# Side-chain preferences of a minibinder against a PepSY domain

A lone isoleucine was the only nonpolar residue in the site examined here, a largely acidic set of strands on a PepSY domain-containing protein from Neisseriaceae. Variants of a 90-residue minibinder were compared in steps, each against the incumbent, the best design up to that point. All structures and binding effects were predicted by computation, and none was measured in a laboratory.

Target sequence: MNLLKKTILLAGMVTAFAAQAAGMPSDIFQPRGAQVTKSQAQGNGEFEAEFRLRGGNVRALASQAIKHVQSKGYRLVERDIQHNDADLKFRKGNRELDISIESKGHGIIEIDESLDINND

Starting binder: DDDYDIDEDDQEDIAELASRLGVTPFKLEMFIKKIFRKLRDIGRIEFVEAVRLDDGSWGFAIHYRLFDGSERYVLVYYANGRFIYRYYNA

Computed backbone of the complex, before any changes:
Amino acid sequence: MNLLKKTILLAGMVTAFAAQAAGMPSDIFQPRGAQVTKSQAQGNGEFEAEFRLRGGNVRALASQAIKHVQSKGYRLVERDIQHNDADLKFRKGNRELDISIESKGHGIIEIDESLDINND
Amino acid sequence: DDDYDIDEDDQEDIAELASRLGVTPFKLEMFIKKIFRKLRDIGRIEFVEAVRLDDGSWGFAIHYRLFDGSERYVLVYYANGRFIYRYYNA
């Protein structure tokens, strides 16, 4: 792979998104009113989630995410908040939660979260 | 045509690279979005290549050019549930 061609990442079809929200760990930040576009348990407590939100802004959502995840006992270990995107990393023991927030334009915000458990 | 976002063709390449690294495509994509955002602040990303590490496992190098024209790369690999990366002069 020698070159990445780039176009705007397309959101997937979400005809059954409400059913995908069930069973999500409480550690995951779930923005109020967001459409769940990915909800995938990976085994061993690891989890992947993606949300699409109409309205809001990246900085406000990053602040809400930090408040939520810290209320679950995590320590914020990485914080990179810009106008159109934010990148957050939290740790609690052997757990790591990564949150990426990106404005896609036209009032659409995408939020990607990965909960990892490192047993080493 | 030279933007920094990930598209459908890049998604196929990401899936292949993720398979070689032993991670999910989602986890790799999240990391790539993160590192690309960091690199866009200081330069322009030129290409990504899979590389074989000294221990025989796979990693990858993100080649970029600083705004002053200097060539650099980030070597990335996945170990113990984490992406590990270092910056080098090309």

## Helix 2 and the amino-terminal region

Carrying K33R and R37M, the binder was predicted to attach less firmly than the starting design. The pair kept one positive charge on helix 2 and removed another, but neither design had a reliable pose from which to read contacts.

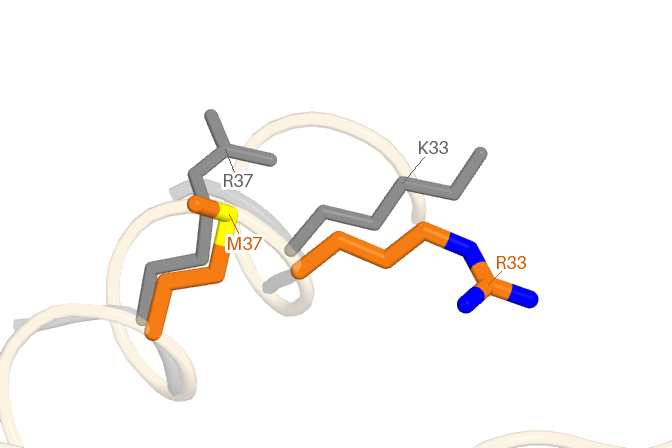
K33R and R37M, with no target residue near enough to draw; close-ups show old side chains in gray, new ones in orange and target residues in blue. Each close-up shows one of several predicted models, with close polar atoms joined by dashes; the text goes by what most predictions agree on, which may be fewer bonds.

Once Q11Y and R37E were made, the modelled interaction was undermined. Helix 1 gained an aromatic ring and position 37 reversed its charge. An acidic target might repel the glutamate, although the placement remained uncertain.

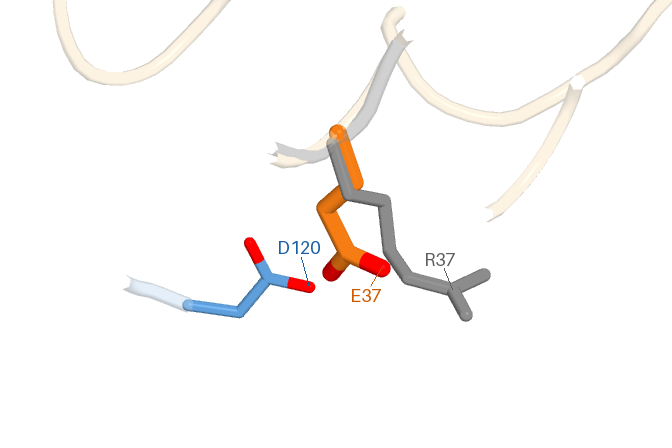
R37E, with target Asp120.

The Y4F and K27A substitutions compromised predicted affinity. They removed a loop hydroxyl and a helix 2 charge, and no dependable contacts explained the result.

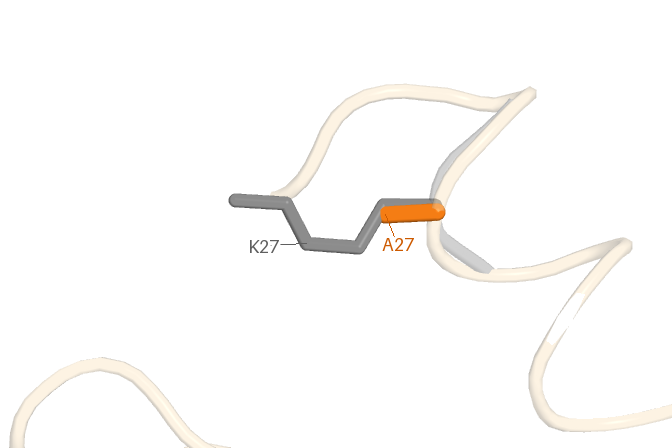
K27A, with no target residue in drawing range.

With K27M and K38Y on the binder, computed binding fell. The pose was again unresolved, but as in the preceding steps, helix 2 had lost positive charge.

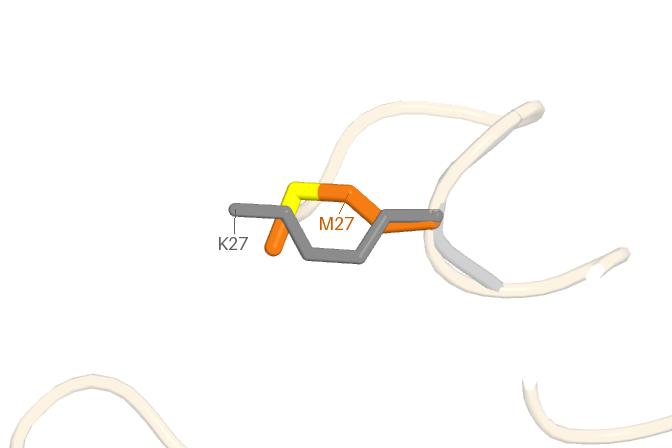
K27M, with no target residue near enough to show.

Bearing D3A and M30S, the binder was expected to hold less firmly, so the starting design remained the incumbent. A loop acid and a long hydrophobic side chain on helix 2 were lost together, without a trustworthy pose to interpret either change.

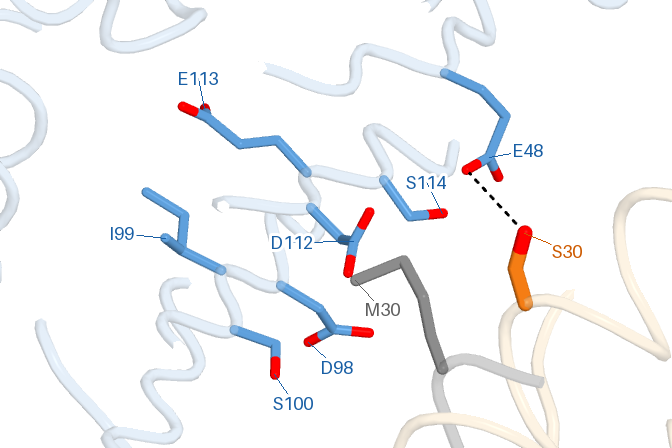
M30S, with target residues including Asp98, Ile99 and Asp112.

## The loops and the helix 2 contact face

Once Y4N and N80Y were made, the predicted interaction was greatly strengthened, and this variant became the incumbent. It adopted a well-defined pose in which binder Tyr80 made a backbone hydrogen bond to target Asn118 and rested against Asp120. Binder Asn4 made no persistent contact, though this did not establish which substitution mattered.

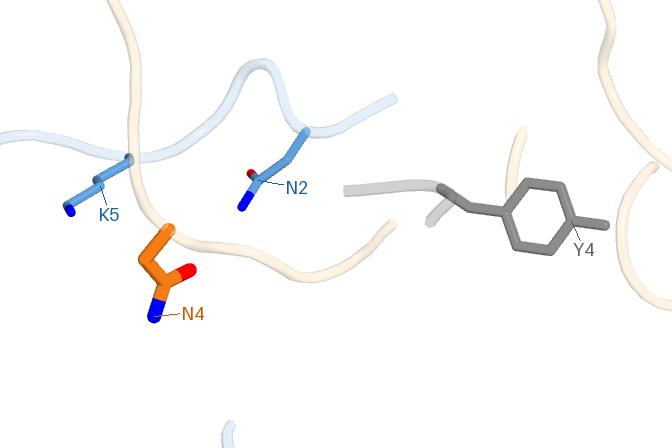
Y4N, with target Asn2 and Lys5.

The D3Q and T24N substitutions severely compromised predicted affinity. Binder Asp3 had lacked a stable partner, whereas Thr24 had lain against target Glu48 and hydrogen-bonded to it. The variant could not be placed reliably, perhaps because asparagine failed to reproduce the geometry of the threonine hydroxyl.

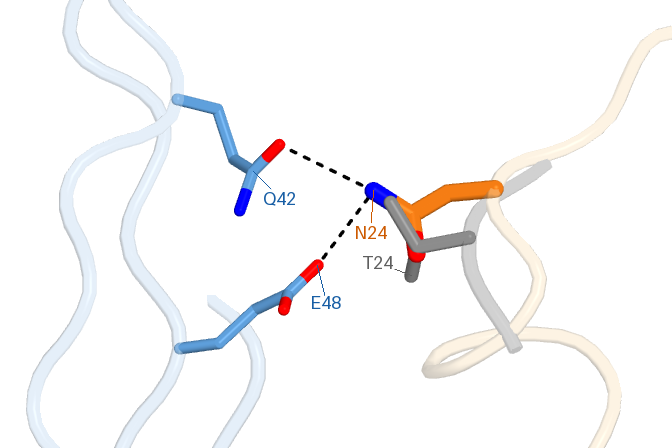
T24N, with target Gln42 and Glu48.

With M30R and V48I, computed binding dropped far below that of the incumbent. Binder Met30 had nestled against target Asp98, Ile99, Asp112, Glu113 and Ser114, while Val48 on binder strand 1 had no regular contact. The defined pose disappeared, suggesting that this patch, despite its acids, accommodated a flexible nonpolar chain better than a bulky charged one.

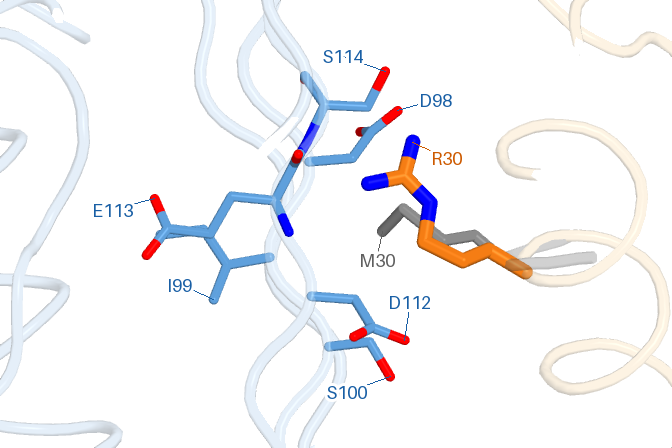
M30R, with target Asp98 to Ser100 and Asp112 to Ser114.

Carrying D1N and R37Q, the binder was predicted to attach much less firmly. Its Asp1 had not engaged the target steadily, but Arg37 had formed salt bridges with target Asp85, Asp87 and Glu102 and a hydrogen bond to Ser100. Neutral glutamine cannot replace those bridges, a plausible reason why no clear pose survived.

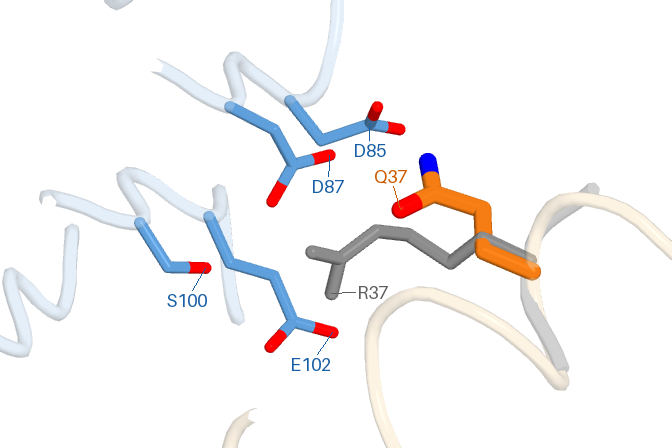
R37Q, with target Asp85, Asp87, Ser100 and Glu102.

## The beginning of helix 2 and the loop before strand 4

Once F26I and G81K were introduced, the modelled interaction was weakened. Binder Phe26 had covered target Lys38, Glu48 and Asp112, and the smaller isoleucine reached only the first two. Binder Gly81 had grazed target Glu96 and Asn118, whereas lysine paired with Glu46 and hydrogen-bonded to the Ile117 backbone.

The pose also moved, bringing binder Glu29 near the like charge of target Glu110 and separating binder Arg37 from target Ser100 and Glu102. These costs may have outweighed both the new contacts and the withdrawal of binder Arg82 from target Arg91.

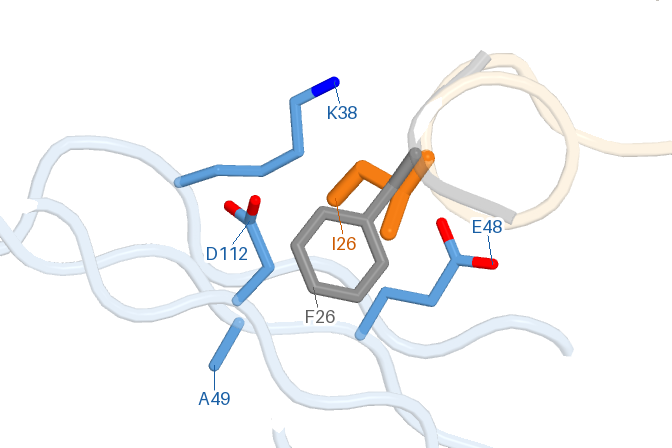
F26I, with target Lys38, Glu48, Ala49 and Asp112.

The Y80N and R86Y substitutions boosted predicted affinity, and both were carried forward. Restored binder Asn80 only brushed target Asn118 and Asp120, giving up the closer contacts of tyrosine, and position 86 on strand 4 had no lasting contact before or after. The pose shifted and binder Arg37 lost its hydrogen bond to target Ser100. The contacts did not explain the gain, but Tyr80 was evidently dispensable in this background.

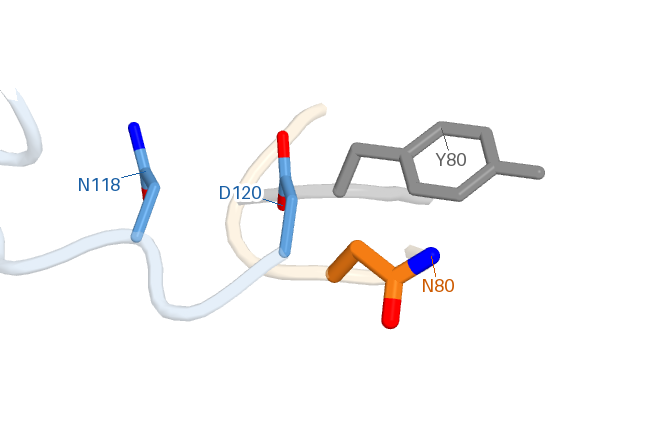
Y80N, with target Asn118 and Asp120.

With N4F and M30L on the binder, computed binding fell sharply. Neither residue at position 4 engaged the target consistently. Binder Met30 had spanned target Asp98, Asp112, Glu113 and Ser114, but leucine met only Ser100, in an altered pose lacking the salt bridge from binder Lys27 to target Asp98. Branched leucine may have fitted less well than slender methionine, although its effect was not isolated.

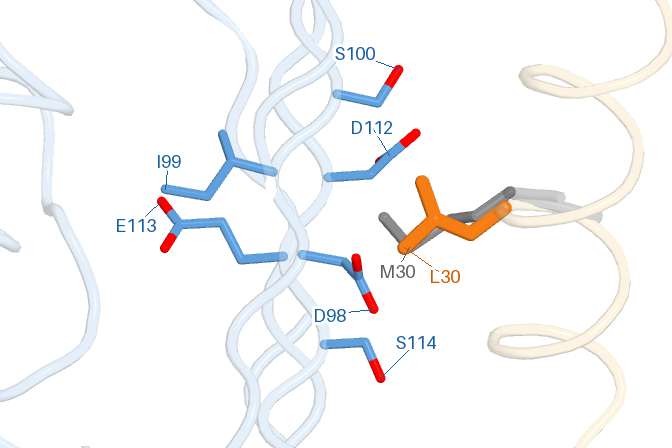
M30L, with target residues including Asp98, Ser100 and Asp112.

Carrying F26N alone, the binder was expected to attach far less firmly. The ring that had lain across target Lys38, Glu48 and Asp112 was gone, and no reliable pose remained. Charged side chains have hydrocarbon stems, which a broad ring probably covered better than a short polar amide could.

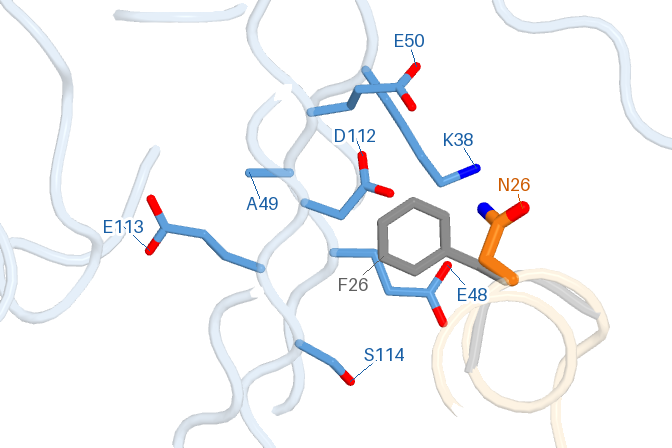
F26N, with target residues including Lys38, Glu48 and Asp112.

## Along the length of helix 2

Once D41R was made, the predicted interaction was strengthened, and the substitution joined the incumbent. Binder Asp41 had no stable partner, whereas arginine formed a salt bridge with target Asp80 and leaned on Gln82. Greater reach and a complementary charge likely explained the gain, which came despite a change of pose that broke the bridge between binder Lys27 and target Asp98.

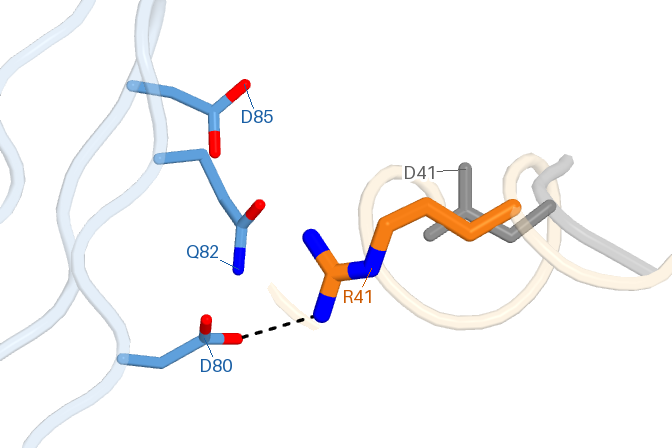
D41R, with target Asp80, Gln82 and Asp85.

The F26Q substitution badly compromised predicted affinity. With the phenylalanine packing against target Lys38, Glu48 and Asp112 removed, the binder again lacked a credible placement. Glutamine is longer than asparagine, so extra reach apparently could not make an amide stand in for the ring.

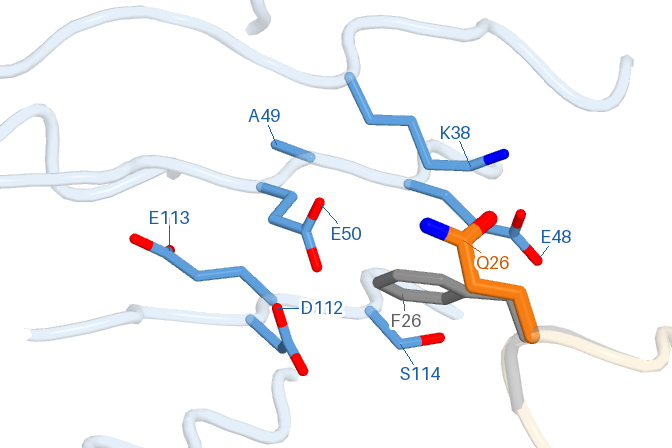
F26Q, with target residues including Lys38, Glu48 and Asp112.

With F26W and R41M, modelled binding was far below that of the incumbent. Tryptophan kept the partners of phenylalanine, added target Glu50 and Ser114, and hydrogen-bonded to the Glu113 backbone. Methionine, however, lost the hold of arginine on target Asp80 and Gln82.

In the rearranged complex, binder Lys27 bridged to target Glu96 and Asp98 but approached Lys89, and binder Arg82 lost its bridge to target Glu96. Binder Lys33 and Lys34 moved clear of like charges. The missing arginine, displacement by the larger ring, or both could have caused the decline; added contacts were no guarantee of improvement.

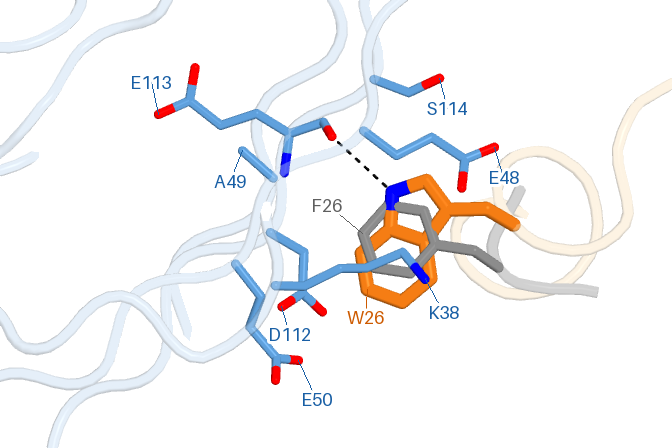
F26W, with target residues including Lys38, Glu48, Glu50 and Glu113.

Bearing M30R and Y77T, the binder was predicted to hold much less firmly. Its Met30 had rested on target Asp98, Asp112 and Glu113, while Tyr77 on binder strand 3 had no sustained contact. The pose became indeterminate, as with the earlier M30R pair. This repetition implicated arginine, although losing the tyrosine might also have disturbed the binder's fold.

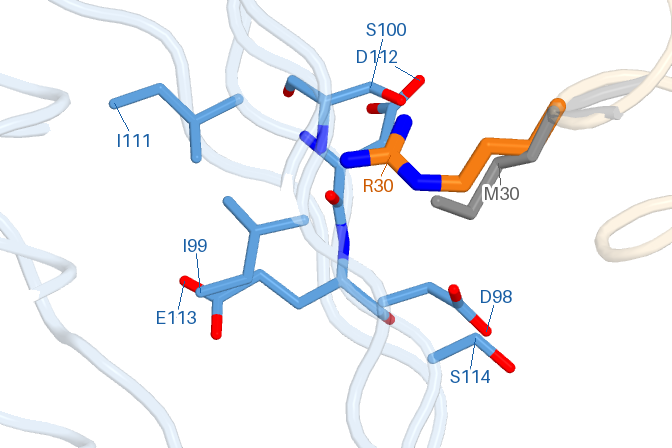
M30R, with target residues including Asp98, Asp112 and Glu113.

## The interface as a whole

The best design carried Y4N, D41R and R86Y, with position 80 returned to asparagine. Its interface was modelled with confidence, and its predicted binding was far better than that of the starting design.

Final binder: DDDNDIDEDDQEDIAELASRLGVTPFKLEMFIKKIFRKLRRIGRIEFVEAVRLDDGSWGFAIHYRLFDGSERYVLVYYANGRFIYYYYNA

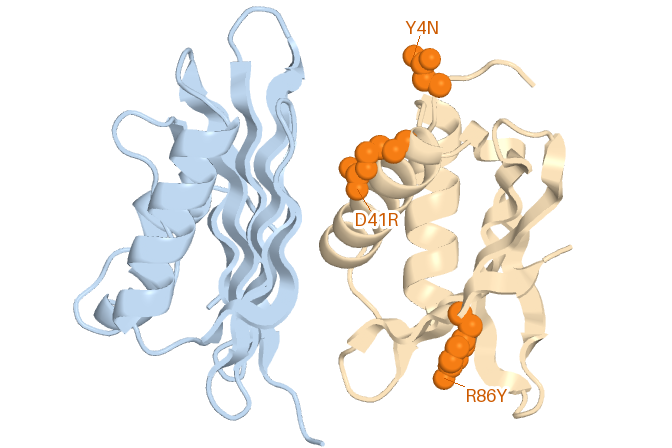
The final complex, with the target in pale blue, the binder in pale orange and side chains that differ from the start as orange spheres.

The predictions favored a helix that laid nonpolar side chains on the target's strands and reached the surrounding acids with positive ones. Phenylalanine at binder position 26 covered target Lys38, Glu48 and Asp112, and flexible methionine at 30 covered Asp98, Asp112 and Glu113. Just before the helix, binder Thr24 supplied a hydrogen bond to target Glu48.

Long cationic side chains were favored farther along, with binder Arg37 facing target Asp87 and Glu102, and binder Arg41 facing target Asp80. Binder lysines 27, 33, 34 and 38 paired with target Asp116, Glu110, Glu78 and Asp80, respectively, and binder Arg82 with target Glu96, though none of these was tested alone. Binder Asn4 and Tyr86 accompanied gains without an evident contact role.

The predictions most clearly disfavored polar amides at position 26 and preferred arginine to aspartate at 41. Paired substitutions argued more tentatively against isoleucine or tryptophan at 26, serine, leucine or arginine at 30, asparagine at 24, and any removal of positive charge from helix 2.